Editing an antibody Fv against a Williamsia DUF3263 protein

The target is a DUF3263 domain-containing protein from Williamsia, and the sequence used here may be a single domain of it.

Target sequence: MFAMSLKPQQQQMVEFESHWYQFGGGPSDQIRERFGMPVRDFFAELNNIVDEEPPSSLNPHDVERMRGVIRRRLWLAS

The site centers on a helix near the target's C-terminus. The binder is an antibody Fv, made of a heavy variable domain (VH) and a light one (VL).

Starting Fv: VH: QVQLVQSGAEVKKPGASVKVSCKAFGYTFLDYVMHWVRQAPGQGLEWVGWIYPNTGQTRYAQKFQGRVTMTRDTSISTAYMELSRLRSDDTAVYYCARFGITELKGMDSWGQGTMVTVSS VL: DIQMTQSPSSVSASVGDRVTIACQASQYIEDALNWYQQRPGKAPQLLIYKASNLESGVPSRFSGSGSGTDFTLTINSLQPEDFATYYCQQDLTNRLTFGGGTKLEIK

Modelled complex:
């Protein structure tokens, strides 16, 4: 698995969701407004980011909680 | 303590509609998807659909599309399933079951079931 | 939709036996597989989620394994209260599907 450098927007997406995952994930209107993308695309990209390069600032337990929320939001948006 | 309490048994004639309720206790109603699952006598479990109480968004199994409507009333933490144009093979026990958004668990709490009998 | 195939459809076993129930998905579902127990006349109860995680209060004689398409539920040292029907169910997609069930009879 390749380690990847995150683009600035990708870093902002991770930071945003690091706040929101414990509340069920980022609000749909804020995602569209702040990131200019559909909710499904936001969580799909974030799912790939966290799968390949889990945020080093979160312990493994919190990473798993965040993954769970991302998966469920992608599940809902599909 | 998490609990889902469903409305009582119903007896209906073919062509009628039925509306089953599921009242949630002991958890934040908006944070969980509510599934509806049915079971015909002597048969297995069949997924009917889900509603997300937070948004009202729904998804239905293909065979029920056009005959089922799932709604909720967030002020009383209650989900509803209405099945129309009933026929005898809709006779089943109908269950509600919660499904977490923030937890990667399955359907971890179920209602007691509502028997719906459709007969002439 | 993802089809879930359980085998066997029924099994008779004695108290103390080890029983294995299989569940196969028609496509890869990662570990998105849950197991339920349904005793006669009762609502189903969650046993195992995410293929191998025991739900709170479930006896340790139950275990789940597998990933991808092939999953198993194992009951070690079968007890009389384990007489029930068991269902697998996938939640990878937002159109959930159940297996056909496996009825376990104590003989």
């Amino acid at each position: 698995m390749f380690a990847m450098s995150l683009k600035p927007q990708q870093q902002q997406m991770v930071e945003f969701e690091s706040h929101w995952y414990q509340f069920g994930g980022g609000p749909s209107d804020q995602i569209r407004e702040r990131f200019g993308m559909p909710v499904r695309d936001f969580f799909a990209e974030l799912n790939n980011i966290v799968d390949e390069e889990p945020p080093s600032s979160l312990n493994p337990h919190d990473v798993e909680r965040m993954r769970g929320v991302i998966r469920r939001r992608l599940w809902l948006a599909s | 303590q998490v609990q889902l309490v469903q409305s009582g048994a119903e007896v209906k004639k073919p062509g009628a509609s039925v509306k089953v309720s599921c009242k949630a206790f002991g958890y934040t109603f908006l944070d969980y998807v509510m599934h509806w699952v049915r079971q015909a006598p002597g048969q297995g479990l069949e997924w009917v659909g889900w509603i997300y109480p937070n948004t009202g968004q729904t998804r239905y199994a293909q065979k029920f599309q056009g005959r089922v409507t799932m709604t909720r009333d967030t002020s009383i933490s209650t989900a509803y399933m209405e099945l129309s144009r009933l026929r005898s093979d809709d006779t089943a026990v109908y269950y509600c079951a919660r499904f977490g958004i923030t937890e990667l668990k399955g359907m971890d709490s179920w209602g007691q079931g509502t028997m719906v009998t459709v007969s002439s | 939709d993802i089809q879930m195939t359980q085998s066997p459809s029924s099994v008779s076993a004695s108290v103390g036996d080890r029983v294995t129930i299989a569940c196969q998905a028609s496509q890869y579902i990662e570990d998105a597989l849950n197991w339920y127990q349904q005793r006669p006349g009762k609502a189903p109860q969650l046993l195992i989620y995410k293929a191998s995680n025991l739900e709170s209060g479930v006896p340790s004689r139950f275990s789940g394994s597998g990933s991808g398409t092939d999953f198993t539920l194992t009951i070690n040292s079968l007890q009389p209260e384990d007489f029930a029907t068991y269902y697998c169910q996938q939640d990878l997609t937002n159109r959930l599907t159940f297996g056909g069930g496996t009825k376990l009879e104590i003989k």

Numbering is sequential along each chain. Binder residues are marked VH or VL, and unmarked residues belong to the target. All structures and binding outcomes here are computed predictions, not measurements.

At the outset, target W75 is surrounded by side chains that include VH W50, VH F99 and VL N94. The second heavy-chain binding loop, CDR-H2, covers L76, CDR-H3 lies against R72, and VL D31 and VL D91 form salt bridges with R71. Each mutant is made from, and compared with, the best design so far, called the parent sequence.

1. The edits VH D31A and VH T55D change residues in CDR-H1 and CDR-H2, neither of which has a consistent target contact. Together they are predicted to be helpful, and both enter the parent sequence. VH A31 grazes F23, while VH D55 rests against S28 and hydrogen bonds to it. Nearby, VH V33 gains contact with L76, VH Y52 with R73, and VH N54 with the S28 backbone. A carboxylate is a good partner for a serine hydroxyl, which may explain the gain, although the edits cannot be credited separately.

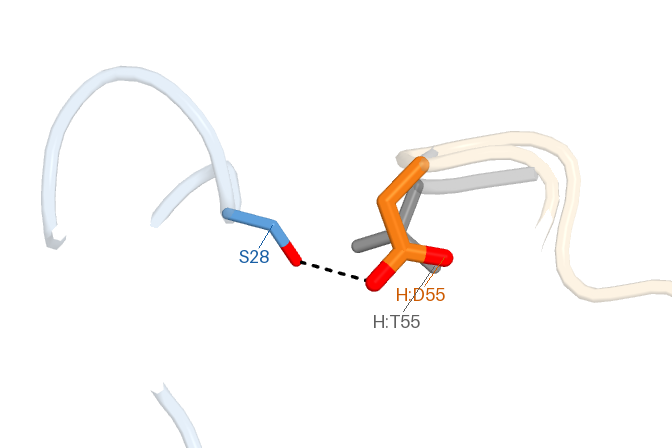
VH T55D beside target S28, with the old binder laid onto the new pose, the old side chain gray, the new one orange and the target blue. Only one of the repeated predictions is pictured each time, with dashes for its possible hydrogen bonds; the discussion ignores those that don't recur across predictions.

2. VL L92W alters a CDR-L3 residue whose backbone hydrogen bonds to W75. The edit is predicted to be harmless but brings no gain, so the parent sequence stays. Tryptophan makes the same bond, probably because a main-chain contact depends little on the side chain.

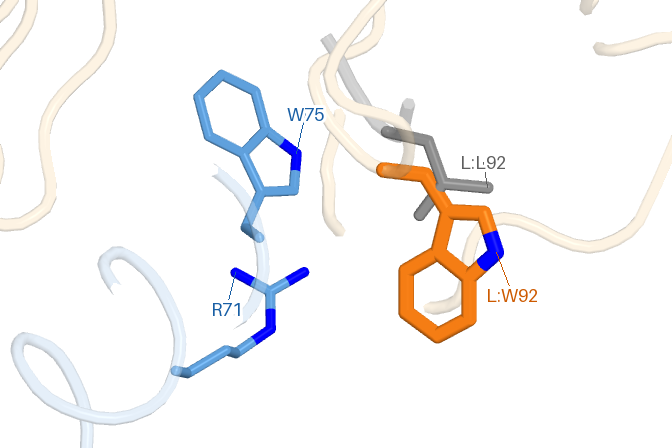
VL L92W with target R71 and W75.

3. In CDR-H3, VH F99L replaces a ring that lies against R72 and W75. This too is predicted to be harmless, and it is not adopted. Leucine keeps the contact with W75 but not with R72, suggesting that an aromatic ring is dispensable here.

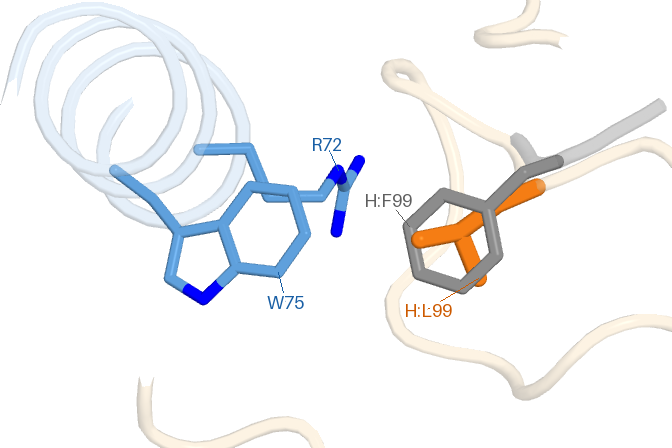
VH F99L with target R72 and W75.

4. VH D55R replaces the aspartate bonded to S28, and VH G100R replaces a CDR-H3 glycine that only brushes R72. The pair is predicted to be very harmful and is discarded. No reliable pose emerges from which to read new contacts. Either arginine could crowd the interface or bring positive charge too close to the target's own arginines.

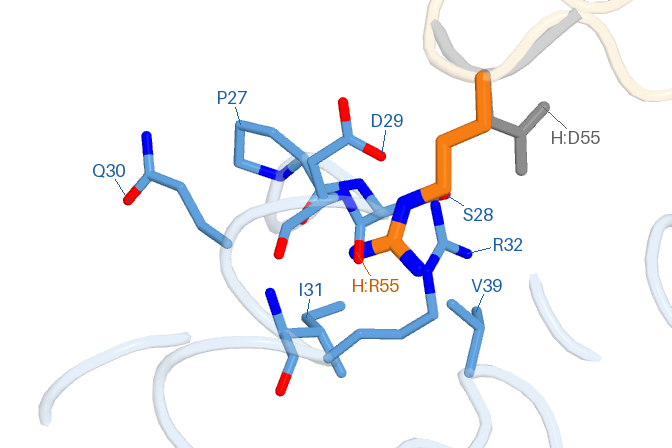
VH D55R laid onto the earlier design's pose, near target residues including P27, S28, D29 and R32.

5. VH I101V shortens a CDR-H3 side chain that touches G24, R72 and L76. Predicted to be helpful, the edit joins the parent sequence. Valine still meets G24 and R72 but leaves L76, and VL N94 gains a hydrogen bond to the S78 backbone. The smaller side chain may let the Fv settle more comfortably, though its own contacts do not explain the gain.

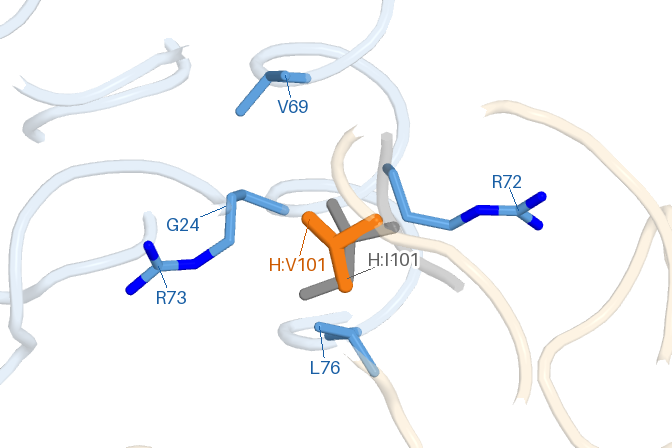
VH I101V among target G24, V69, R72, R73 and L76.

6. VH N54Q lengthens a CDR-H2 amide that hydrogen bonds to the backbone and side chain of S28. The change is predicted to be helpful and is carried forward. Glutamine preserves those bonds and also lies against P27, although VL N94 loses its bond to the S78 backbone. The extra methylene probably supplies the reach to meet the proline ring.

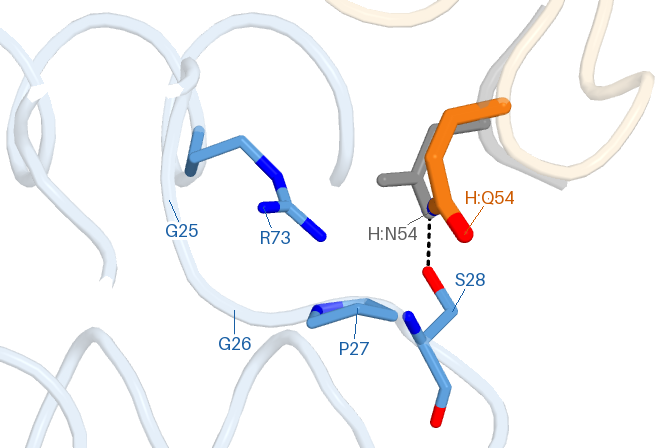
VH N54Q beside target G25, G26, P27, S28 and R73.

7. VL N94M changes a CDR-L3 asparagine that rests on W75 and hydrogen bonds to the W75 backbone and to S78. This mutant is predicted to be severely harmful, so asparagine stays. The complex cannot be modelled with confidence. Methionine lacks the amide's hydrogen-bonding groups, which likely leaves the end of the target helix without a polar partner.

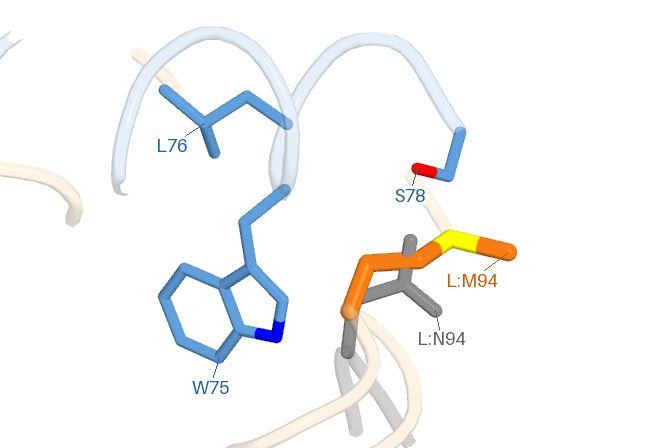
VL N94M with target W75, L76 and S78.

8. VH F99M and VH L104W both fall in CDR-H3, where the phenylalanine touches R72 and W75 and the leucine touches G68 and R72. The combination is predicted to be helpful and becomes the parent sequence. VH M99 contacts R72, while VH W104 spans R71, R72 and W75. VL E30 gains a salt bridge with R71 and VL N94 regains the S78 backbone, though VH G100 loses a backbone bond to R72. A broad indole suits arginine and tryptophan neighbors and may drive the gain, but neither edit is tested alone.

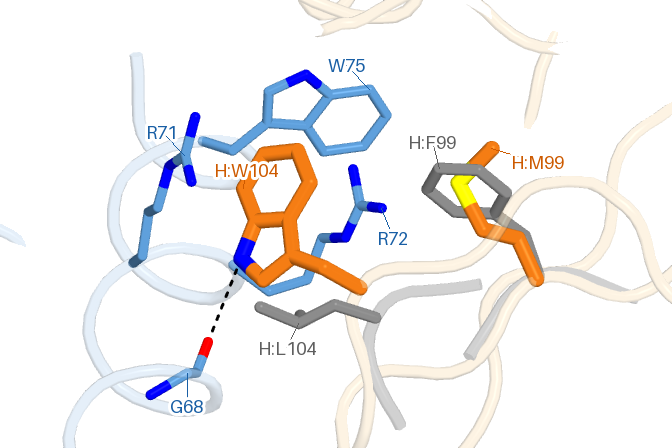
VH L104W and VH F99M with target G68, R71, R72 and W75.

9. VL N94D puts a carboxylate in place of the amide that touches W75 and bonds to the W75 and S78 backbones and the S78 side chain. The edit is predicted to be harmful and is dropped. Aspartate still touches W75 and bonds to S78, but the backbone bonds disappear, as does the salt bridge from VL E30 to R71. The likely cause is that aspartate, despite its similar shape, cannot donate hydrogen bonds to backbone carbonyls.

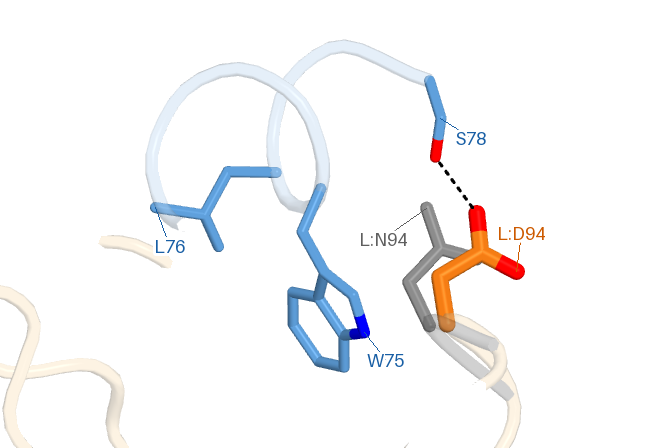
VL N94D with target W75, L76 and S78.

10. VH D55T returns the residue bonded to S28 to its starting identity, while VH G100D adds an acid where glycine skims R72. Together they are predicted to be very harmful, and neither is kept. Neither new residue holds a target contact. VH Y52 and VH V101 also lose R73, and VH Q54 loses P27. These wider losses suggest that both loops shift, though either edit could be responsible.

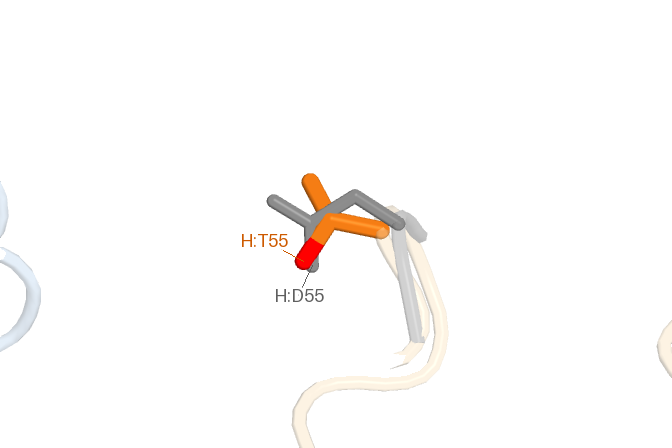
VH D55T, with the old binder laid onto the new pose and no target residue close enough to draw.

11. VL E55Q removes a charge from a CDR-L2 position with no lasting target contact. It is predicted to be harmless, and the parent sequence is unchanged. Glutamine makes no steady contact either, so this charge appears to matter little.

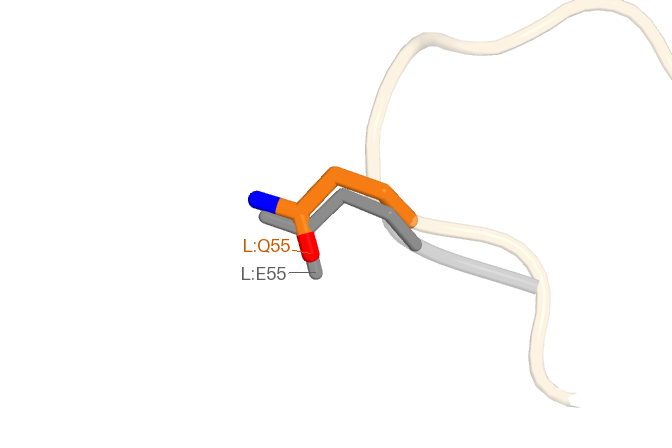
VL E55Q, with no target residue near enough to show.

12. VH K105I exchanges a CDR-H3 lysine that only grazes R72 for a branched hydrophobic residue. The prediction is neutral, and lysine is retained. Isoleucine has the same marginal contact, probably too slight for its chemistry to count.

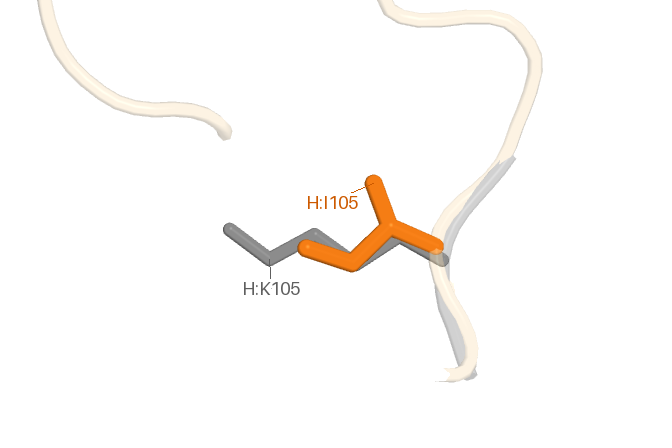
VH K105I, with no target residue within drawing range.

13. VH T28I alters a CDR-H1 threonine that does not consistently reach the target. The edit is predicted to be harmless and is left behind. Isoleucine does settle against F23, but this hydrophobic contact at the edge of the site seems to add little.

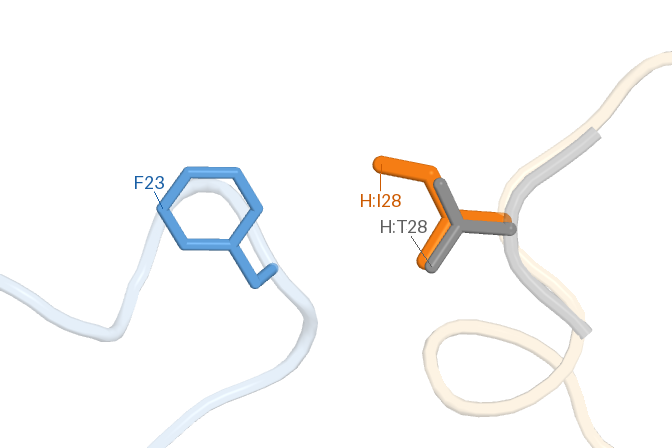
VH T28I beside target F23.

14. VH M99F and VH W104F place phenylalanines where methionine touches R72 and tryptophan covers R71, R72 and W75. This pair is predicted to be strongly harmful, and the parent sequence stands. VH F99 meets R72 and W75, whereas VH F104 reaches only the arginines, and VL E30 loses its salt bridge. Hydrogen bonds gained from the VH G100 backbone to R72 and from VL N94 to the L76 backbone do not compensate. Since earlier parents carry VH F99, the lost indole or a poor fit between the two rings is a plausible cause, but the contacts do not explain so large a drop.

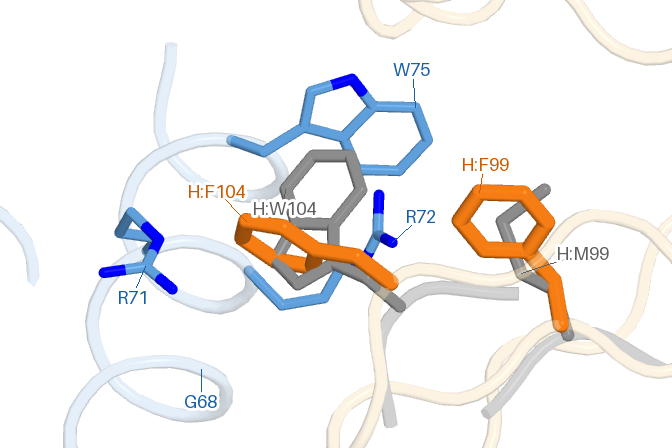
VH W104F and VH M99F with target G68, R71, R72 and W75.

15. VH Q54D replaces the glutamine that touches P27 and bonds to S28, and VH G100P replaces the glycine at the fringe of R72. The two are predicted to be harmless together and are not adopted. VH D54 keeps the S28 bonds without reaching P27, VH D55 lets go of S28, and proline scarcely meets R72. Meanwhile VH M99 gains W75, VH V101 gains L76, and VL D31 forms a salt bridge with R71. The gains may simply offset the losses.

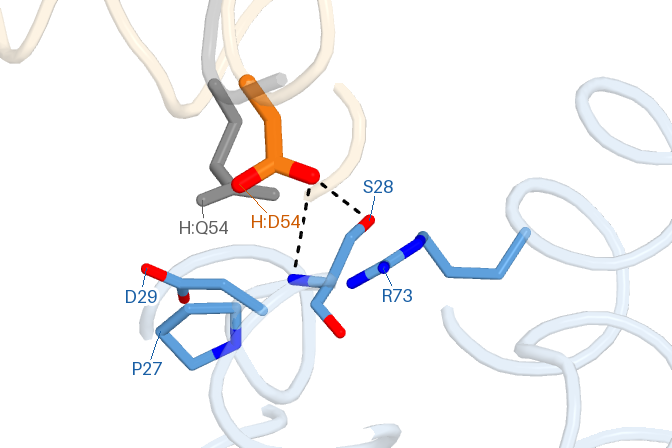
VH Q54D with target P27, S28, D29 and R73.

16. VL E30D shortens the CDR-L1 acid paired with R71, and VL L92Y changes a residue whose backbone bonds to W75. The mutant is predicted to be harmless, leaving the parent sequence as it is. Tyrosine preserves the backbone bond, as tryptophan does in mutant 2. Aspartate loses the salt bridge, which suggests that this charge pair is not essential.

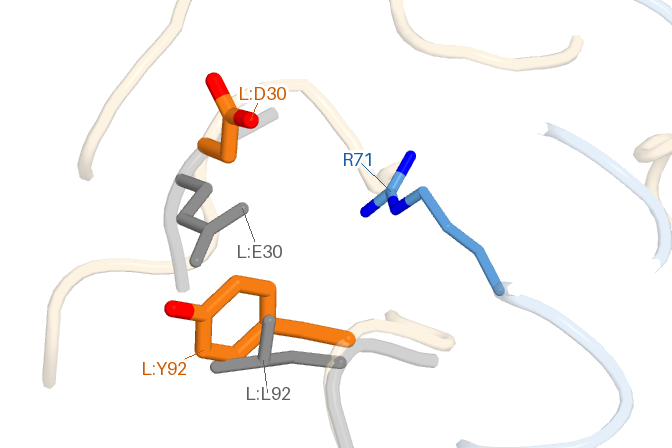
VL L92Y and VL E30D with target R71.

17. VH D55N neutralizes the aspartate that sits against and bonds to S28, while VH G100E replaces the glycine that brushes R72. The result is predicted to be very harmful, and both edits are rejected. Asparagine keeps a hydrogen bond to S28 but not the packing, glutamate hardly reaches R72, and VH V101 loses R73. Mutant 15 loses the VH D55 contacts without a net penalty, so a charged side chain at VH 100 is the likelier culprit, although it is never tested alone.

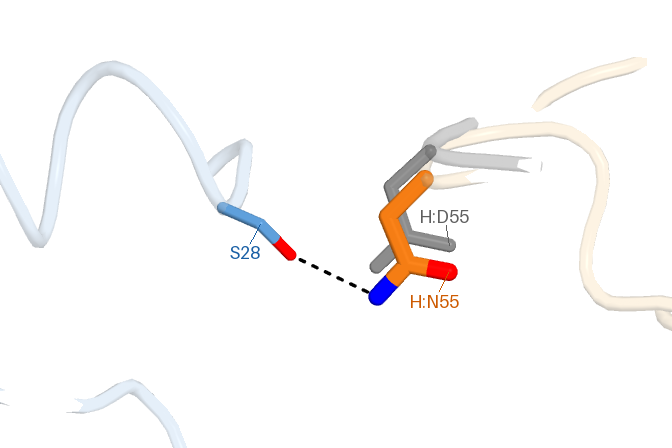
VH D55N beside target S28.

18. VH W50I replaces the CDR-H2 indole that lies against W75 and L76. The edit is predicted to be severely harmful, and tryptophan remains. No dependable pose is found. Isoleucine is hydrophobic too, but probably lacks the broad, flat surface needed to support both target residues.

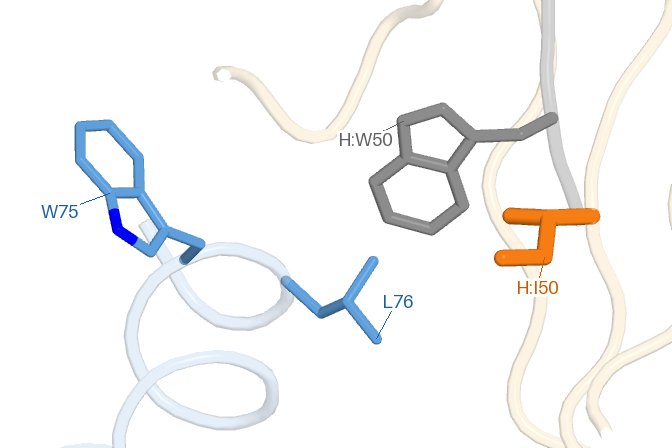
VH W50I with target W75 and L76.

The best design overall is mutant 8, which carries the VH edits D31A, N54Q, T55D, F99M, I101V and L104W with an unchanged VL. It is predicted to bind far better than the starting Fv, and its interface is modelled with confidence.

Final Fv: VH: QVQLVQSGAEVKKPGASVKVSCKAFGYTFLAYVMHWVRQAPGQGLEWVGWIYPQDGQTRYAQKFQGRVTMTRDTSISTAYMELSRLRSDDTAVYYCARMGVTEWKGMDSWGQGTMVTVSS VL: DIQMTQSPSSVSASVGDRVTIACQASQYIEDALNWYQQRPGKAPQLLIYKASNLESGVPSRFSGSGSGTDFTLTINSLQPEDFATYYCQQDLTNRLTFGGGTKLEIK

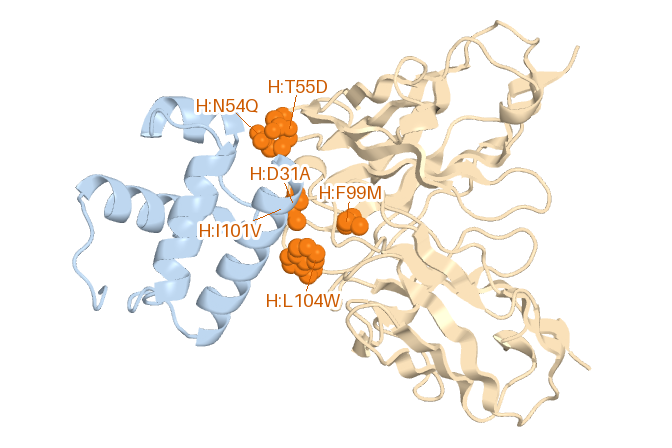
The whole final complex, with the target pale blue, the binder pale orange and the side chains that differ from the start as orange spheres.

Against this target, the predictions favor large aromatic side chains around the C-terminal helix: VH W50 against W75 and L76, and VH W104 across R71, R72 and W75. Smaller hydrophobic residues fill in beside R72, with valine preferred to isoleucine at VH 101 and methionine at VH 99 accompanying VH W104.

The predictions also favor well-matched polar groups on either side. VL 94 does best with an asparagine that can donate hydrogen bonds to the W75 and S78 backbones, while the main chain of VL 91 to 93 holds W75. At the target's P27 and S28, the favored partners are VH Q54 and VH D55.

The edits to avoid are those that shrink either tryptophan, remove the amide at VL 94, or put a charge at VH 100 while replacing VH D55, bearing in mind that the evidence for VH 55, 100 and 104 comes only from paired edits. VH 28, VH 105, VL 30, VL 55 and VL 92 accept the substitutions tried but offer no predicted gain.